A binding site built largely from helices poses a mixed chemical problem. Its aliphatic and aromatic side chains are best covered by nonpolar partners, yet they lie among carboxylates, amides and a lysine that give up their water reluctantly. A binder has to cover the first kind while satisfying the second. Our example is a sporulation protein from Pullulanibacillus, possibly just one domain of it, and the binder is an antibody Fv. Every complex here is a model, and every binding outcome is a prediction drawn from it, not a measurement.

The target sequence: MDFTLSYVKESLSNWIDENETAYRIYEKLEDHYYENEEQFAIALDEEEKQYLSELLAVELDYAKQEADHVRIAQLNEMYEQLY

The starting Fv: VH: QVQLPESGPRLVKPSETLSLTCSVSGEPIDSVLDWFTWIRQHPGKGLEWIGNIDIYGFRIYSPSLKTRLTISIDTSKNQFYLRLNSATAADTAVYYCARLSSLSDDSGIRADGIDVWGQGTTVTVSS VL: DIVMTQSPLSLPVTPGEPASISCRSSQSVLGILGYNTLDWYLQKPGQSPQLLIYLASNRFSGVPDRFSGSGSGTYFTLKISRVEAEDVGVYYCMQNLAGRGTFGQGTKVEIK

The two are predicted to dock like this:
Amino acid sequence: MDFTLSYVKESLSNWIDENETAYRIYEKLEDHYYENEEQFAIALDEEEKQYLSELLAVELDYAKQEADHVRIAQLNEMYEQLY
Amino acid sequence: QVQLPESGPRLVKPSETLSLTCSVSGEPIDSVLDWFTWIRQHPGKGLEWIGNIDIYGFRIYSPSLKTRLTISIDTSKNQFYLRLNSATAADTAVYYCARLSSLSDDSGIRADGIDVWGQGTTVTVSS
Amino acid sequence: DIVMTQSPLSLPVTPGEPASISCRSSQSVLGILGYNTLDWYLQKPGQSPQLLIYLASNRFSGVPDRFSGSGSGTYFTLKISRVEAEDVGVYYCMQNLAGRGTFGQGTKVEIK
Repeated sequence: MDFTLSYVKESLSNWIDENETAYRIYEKLEDHYYENEEQFAIALDEEEKQYLSELLAVELDYAKQEADHVRIAQLNEMYEQLY
Repeated sequence: QVQLPESGPRLVKPSETLSLTCSVSGEPIDSVLDWFTWIRQHPGKGLEWIGNIDIYGFRIYSPSLKTRLTISIDTSKNQFYLRLNSATAADTAVYYCARLSSLSDDSGIRADGIDVWGQGTTVTVSS
Repeated sequence: DIVMTQSPLSLPVTPGEPASISCRSSQSVLGILGYNTLDWYLQKPGQSPQLLIYLASNRFSGVPDRFSGSGSGTYFTLKISRVEAEDVGVYYCMQNLAGRGTFGQGTKVEIK
């Protein structure tokens, strides 16, 4: 799995028990191969892009507060692909 | 006490690049949770968000401007910048720089809000 | 894009009386953490905008308690319990869900 997408999947795993959209996005990463975050973004509908953008914004704030620079960089690469 | 004066040419010719600088004073640009923001206001109209940048150089752009827009930051100079390529008369506006800060409510929930605004600078795009 | 629609666009007021401004969003601005990412700003004549309310109902530092915000999801209200002459200007709601802000059109409050 692409390095960026592995961080995205980990972030999604924190939300799949609470939200159906998180679960659908997570299942896409489980069930399909994506070469990179651009190819993954193409596979998302507008609702999924909106939800993932919100989730990544929250997870980026957590990563910034923890000074987790690798996680910040990886999540932001996906965030930038969404809009 | 934080201030964000905008500077740059007030008259821009069509097809040229609109360039502005925001100089942050009163505090260094070093908060990991803050964003620095450009907003504009067309004559007689409301506010329009342009884009954000943080200290890591990460950018969020308005979709309508994204293809012409570059926002950049230089933390060593305490400045951030707006470049809008291929200017047209439709880009005539007052341009504000601003700070989007992490704010807390009484229960400790955090949200972003634009807590500091520059004074604004008028840019006219005309031949 | 989330469209923010304010009503009314023009609000003449008499000092000492209450005022109310509404803001509707084209989709919910309730974030995944369970709070509404909705702000209110005031732009007084000849000035830059200033923050009044964040998270739908929290007054920013220094904002008088005659200002209050309420609402959830897609419908929000800013109330001024007793309008003062210094409250004239244009009021904007703004959503900032997922970092991509949009403003309402503004409501001009003026003394009649």

The prefixes H: and L: mark the antibody's heavy and light chains, and residues without a prefix belong to the target. Numbering runs sequentially along each chain and follows no antibody scheme.

In the starting model, H:Leu33 of CDR-H1 lies against Asp61, Lys64 and Gln65. From CDR-H2, H:Asp54 forms a salt bridge with Lys64, H:Phe58 rests on Ile72 and Asn76, and H:Ile60 meets Tyr79. L:Ile32 of CDR-L1 covers Trp15, Tyr51, Glu54, Leu55 and Val58, while CDR-L3 reaches Ser53, Glu54, Tyr79 and Tyr83. Each variant carries one replacement and is compared with the parent, meaning the best design so far.

With H:Phe58→Leu, predicted affinity rises. Both side chains at this CDR-H2 position pack against Ile72 and Asn76, so the gain comes without any new partner. A plausible inference is that the smaller, branched leucine fits this stretch of helix more comfortably than a flat ring while remaining just as nonpolar in character. This variant becomes the parent.

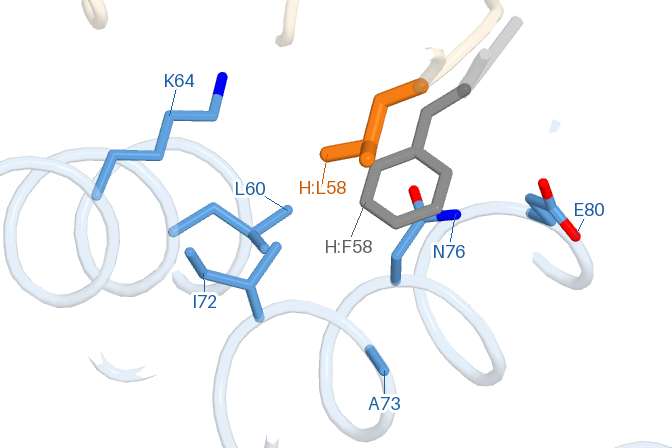
H:Phe58→Leu is shown near Ile72 and Asn76, with the old side chain in gray, the new one in orange and target residues in blue. Each close-up shows one of several predicted models, with close polar atoms joined by dashes; the text goes by what most predictions agree on, which may be fewer bonds.

H:Gly108→Trp, in CDR-H3, is computed to be about neutral. Glycine has no lasting contact with the target, whereas the indole lies against Tyr62. Meanwhile H:Leu33 loses its packing on Lys64, so one contact may simply be traded for another. The parent keeps its glycine.

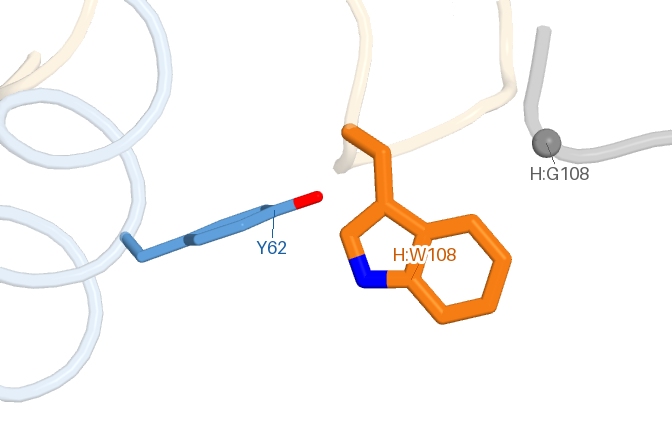
H:Gly108→Trp is shown beside Tyr62, with the old binder laid onto the new pose.

L:Gly31→Tyr leaves predicted affinity essentially unchanged. The CDR-L1 glycine only grazes Glu54, while tyrosine packs against Glu54 and Val58 and hydrogen-bonds to the backbone of both. These contacts do not explain the flat result, although a new hydrogen bond often just replaces one made to water. The replacement is not kept.

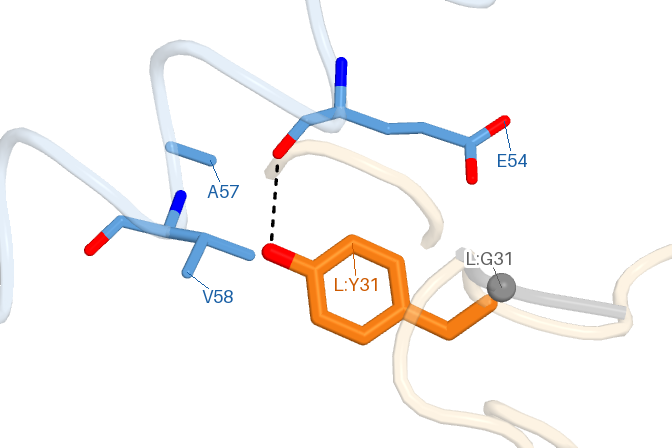
L:Gly31→Tyr is shown with Glu54, Ala57 and Val58.

H:Leu58→Pro underperforms in silico by a wide margin. Proline gives up Ile72, keeps Asn76 and touches Leu60, Tyr79 and Glu80, while H:Leu33 loses Asp61. Its ring restricts the backbone and cannot project as leucine does, which probably changes how the loop sits. Touching more residues is evidently no guarantee of a better fit, and leucine stays.

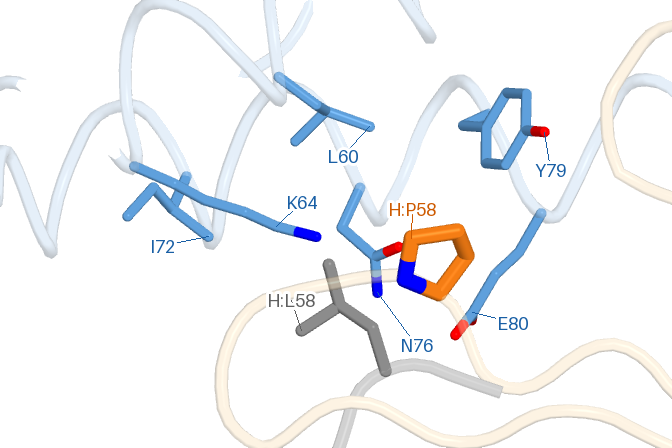
H:Leu58→Pro is shown among Leu60, Ile72, Asn76, Tyr79 and Glu80.

The replacement H:Asp112→Tyr is computed to be favorable. The CDR-H3 aspartate has no stable partner on the target, but tyrosine both packs against Asp61 and hydrogen-bonds to it. Nearby, H:Arg110 gains packing on Ala57 and Val58. A neutral hydrogen-bond donor should suit a target carboxylate better than a second negative charge does, and it may help the loop settle against the helix. Tyrosine joins H:Leu58 in the parent.

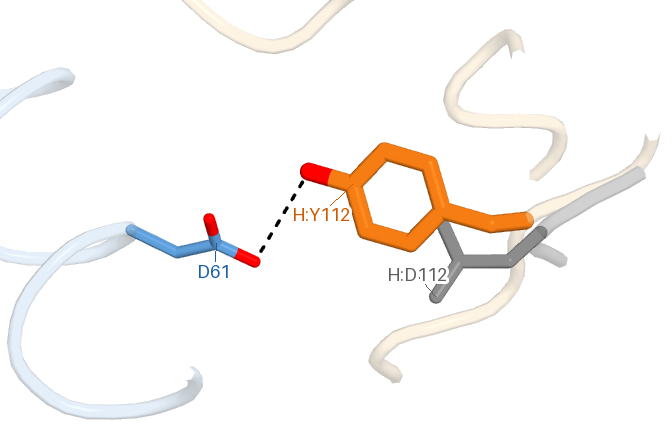
H:Asp112→Tyr is shown next to Asp61.

The variant H:Tyr56→Lys outperforms the parent in silico. In the parent, this CDR-H2 tyrosine packs against Lys64, His69 and Ile72, whereas lysine holds no steady contact. Elsewhere, L:Arg100 gains packing on Tyr79 and a hydrogen bond to its backbone, and H:Ile60 loses Tyr83. The local contacts do not account for the gain. Removing the ring may let the Fv seat differently, or a positive charge may suit a target that is acidic overall. The lysine is carried forward.

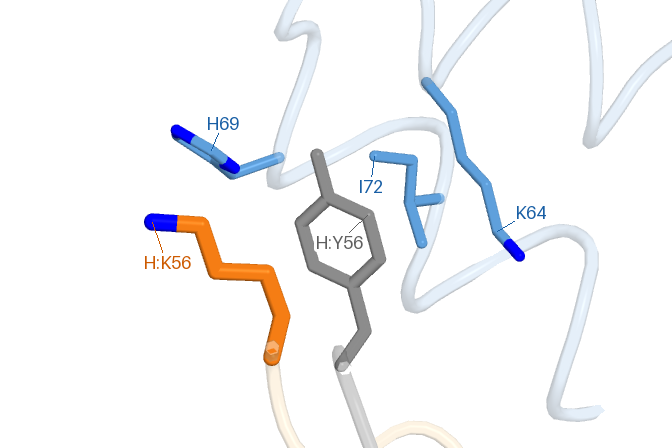
H:Tyr56→Lys is shown with Lys64, His69 and Ile72.

H:Ser107→Met performs on a par with the parent in silico. Serine at this CDR-H3 position just brushes Tyr62, and the longer methionine reaches Gln65. Laying a flexible nonpolar chain against a polar amide may earn too little to pay for ordering it. Serine is retained.

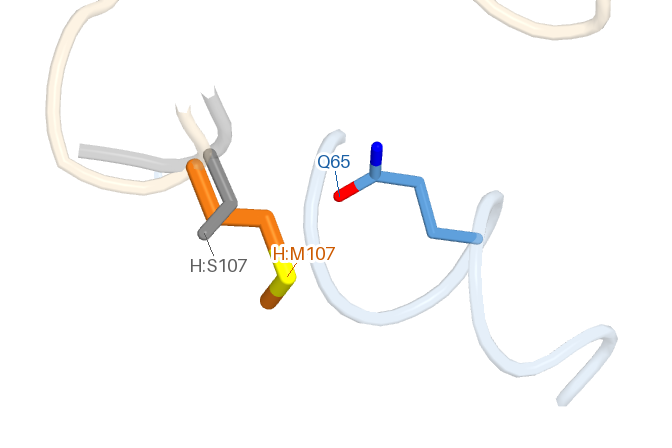
H:Ser107→Met is shown beside Gln65.

Predicted affinity falls with H:Tyr112→Asp, which restores the starting residue in the newer background. The hydrogen bond and packing with Asp61 disappear, and two negative charges now sit close together. H:Arg110 also lets go of Ala57 and Val58. The same contacts come and go with tyrosine in both directions, which strengthens the inference that it supports this part of CDR-H3, and it remains in the parent.

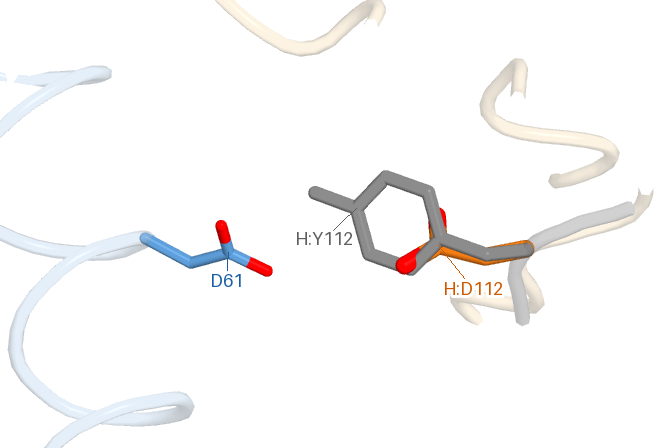
H:Tyr112→Asp is shown next to Asp61.

For H:Leu33→Met, the computed effect is negligible. Methionine covers the same residues as leucine in CDR-H1: Asp61, Lys64 and Gln65. Although these have charged or polar tips, their methylene groups offer a surface that either nonpolar side chain can apparently use. With no advantage to the change, leucine stays.

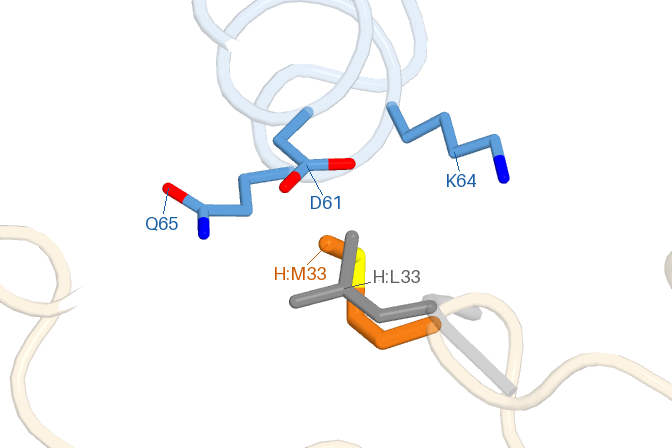
H:Leu33→Met is shown against Asp61, Lys64 and Gln65.

L:Leu97→Asn is computed to be unfavorable. Leucine in CDR-L3 packs against Glu54, and asparagine keeps that contact while adding a hydrogen bond to the same residue. The bond looks attractive, but both amide and carboxylate must shed water to form it. Nonpolar cover for the glutamate's carbon chain seems to be worth more, and the parent is unchanged.

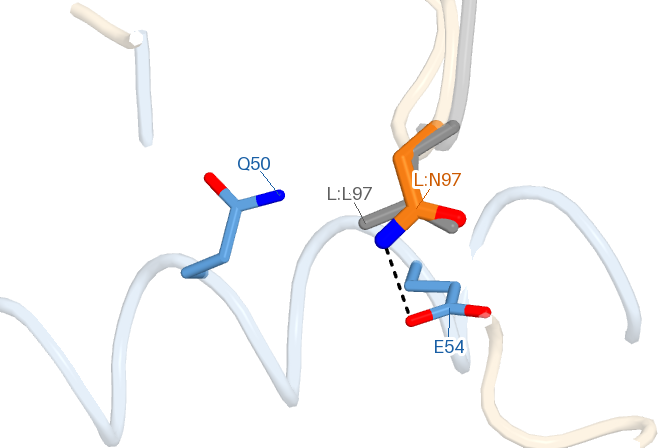
L:Leu97→Asn is shown with Gln50 and Glu54.

With H:Val32→Leu, predicted affinity falls sharply. In the parent, this CDR-H1 valine makes only glancing contact with Lys64 and Gln65. Leucine extends to pack against Lys64, Ala67 and His69, and H:Arg110 gains packing on Asp61, but L:Arg100 loses its hydrogen bond to Ser53. A change felt in the other chain suggests that the longer side chain nudges the whole Fv, though the contacts hardly explain so large a penalty. Valine is kept.

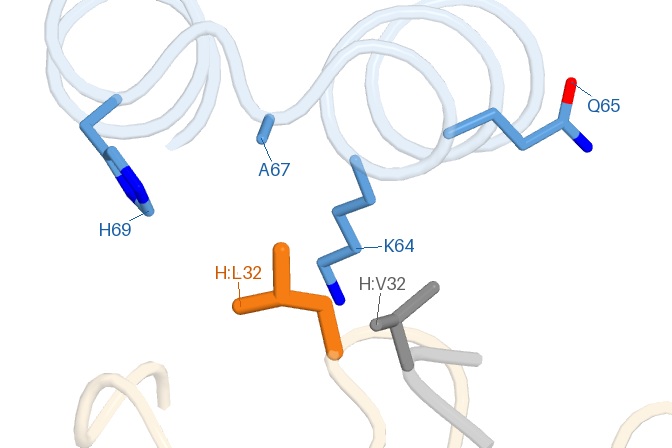
H:Val32→Leu is shown among Lys64, Gln65, Ala67 and His69.

L:Leu97→Ser underperforms in silico. Where leucine lies against Glu54, the short serine only skims Gln50 and Glu54. Asparagine and serine are both polar and both smaller than leucine, so together they suggest that this position benefits from nonpolar bulk. The parent retains leucine.

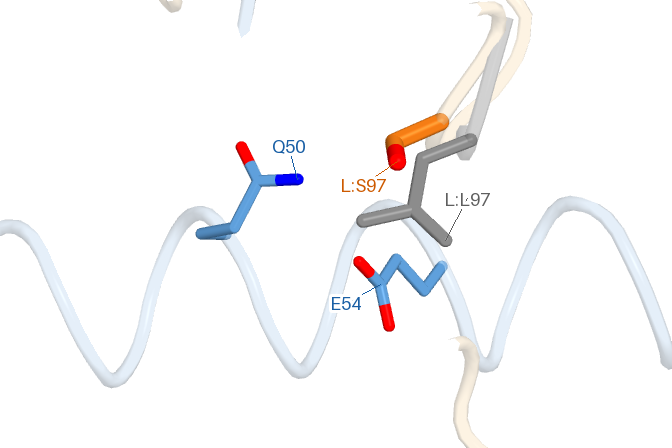
L:Leu97→Ser is shown with Gln50 and Glu54.

H:Ile60→Gly is computed to be strongly unfavorable. The CDR-H2 isoleucine packs against Tyr79, and glycine has no side chain to take its place. L:Arg100 loses its packing on Tyr79 too, along with its hydrogen bonds to Ser53 and the Tyr79 backbone. H:Val32 gains contact with Lys64, evidently poor compensation. Isoleucine probably helps both chains engage Tyr79, although glycine's flexibility could also unsettle the loop. The replacement is discarded.

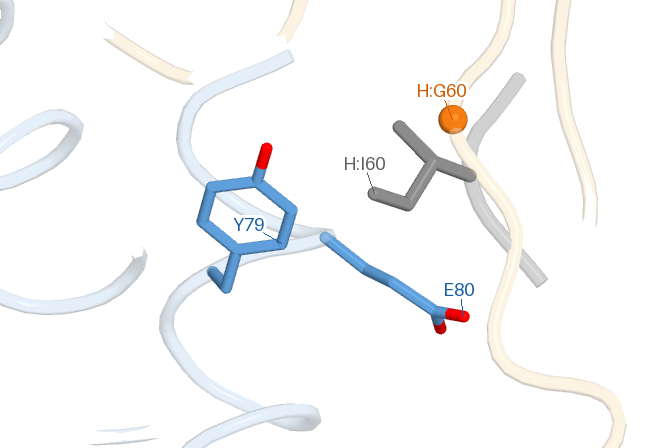
H:Ile60→Gly is shown near Tyr79 and Glu80.

Predicted affinity falls steeply for H:Leu58→Arg. Leucine sits on Ile72 and Asn76, but the arginine variant yields no reliable model of the complex, so its contacts cannot be read. General chemistry suggests that a large, charged guanidinium group is costly to bury beside an isoleucine. Leucine remains.

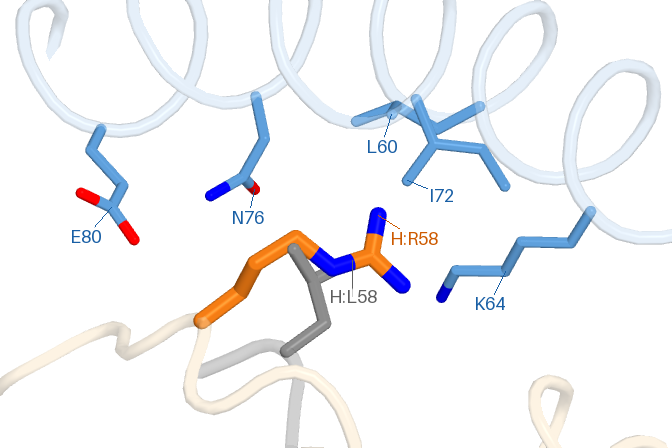
H:Leu58→Arg is shown with Leu60, Lys64, Ile72, Asn76 and Glu80.

The variant H:Leu33→Val underperforms the parent in silico. Valine, one carbon shorter, loses Asp61 and only grazes Lys64 and Gln65. H:Arg110 shifts onto Gln65 and away from Ala57 and Val58. Since methionine is tolerated here and valine is not, reach seems to matter more than exact shape. The parent keeps leucine.

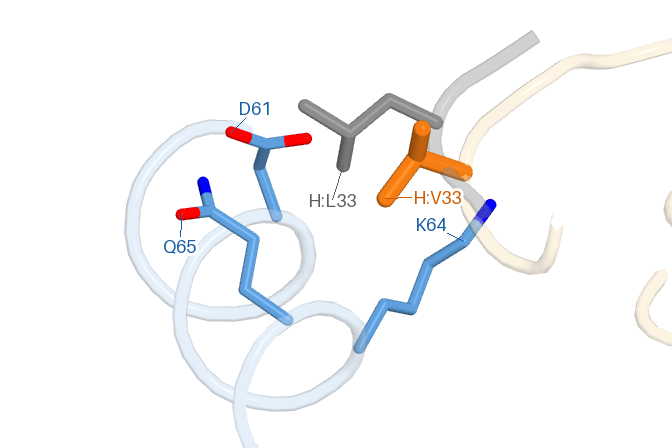
H:Leu33→Val is shown against Asp61, Lys64 and Gln65.

H:Leu58→Lys is computed to be highly unfavorable. Lysine keeps Asn76 but loses Ile72. H:Val32 gains packing on Lys64, H:Ile60 gains packing on Tyr83, and the H:Arg59 backbone hydrogen-bonds to Tyr83. Against this, L:Arg100 loses its hold on both Ser53 and Tyr79. Taken with phenylalanine, proline and arginine, the result points to a site suited to a medium-sized nonpolar side chain that reaches Ile72. Lysine is not adopted.

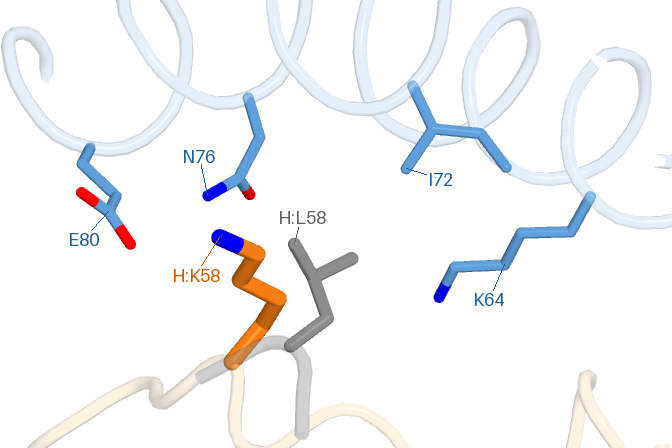
H:Leu58→Lys is shown with Lys64, Ile72, Asn76 and Glu80.

The best design overall therefore carries H:Phe58→Leu, H:Asp112→Tyr and H:Tyr56→Lys, with the light chain unchanged. Its predicted affinity is far above that of the starting Fv, and its interface is modeled with confidence.

The final Fv: VH: QVQLPESGPRLVKPSETLSLTCSVSGEPIDSVLDWFTWIRQHPGKGLEWIGNIDIKGLRIYSPSLKTRLTISIDTSKNQFYLRLNSATAADTAVYYCARLSSLSDDSGIRAYGIDVWGQGTTVTVSS VL: DIVMTQSPLSLPVTPGEPASISCRSSQSVLGILGYNTLDWYLQKPGQSPQLLIYLASNRFSGVPDRFSGSGSGTYFTLKISRVEAEDVGVYYCMQNLAGRGTFGQGTKVEIK

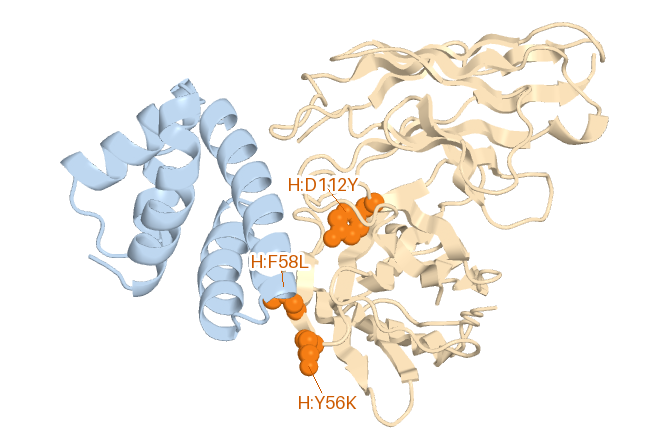
The whole final complex is shown with the target in pale blue, the binder in pale orange and the side chains that differ from the start as orange spheres.

For this target, the predictions favor nonpolar side chains of the right length at a few positions: leucine at H:58 against Ile72 and Asn76, isoleucine at H:60 against Tyr79, leucine or methionine at H:33 across Asp61, Lys64 and Gln65, and leucine at L:97 on Glu54. Facing Asp61, they favor tyrosine at H:112, accompanied in the final model by a salt bridge from H:Arg110. They also prefer the compact valine at H:32, and lysine over tyrosine at H:56, though lysine makes no steady contact.

The modeled interface further includes L:Ile32 on the patch around Trp15, the salt bridge from H:Asp54 to Lys64, framework H:Lys66 at Glu80 and Tyr83, and L:Ala98 and L:Arg100 at Ser53 and Tyr79. None of these is replaced, so their side-chain preferences are untested, but the bond from L:Arg100 to Ser53 is lost in several of the poorest variants and looks worth preserving.

The predictions argue against positive charge or proline at H:58, an acid facing Asp61, small polar residues at L:97, shortening H:33 or H:60, and lengthening H:32. Larger side chains at H:107, H:108 and L:31 add contacts without computed benefit. What the models favor is a well-fitted side chain at each established contact, in a pose that keeps both chains engaged.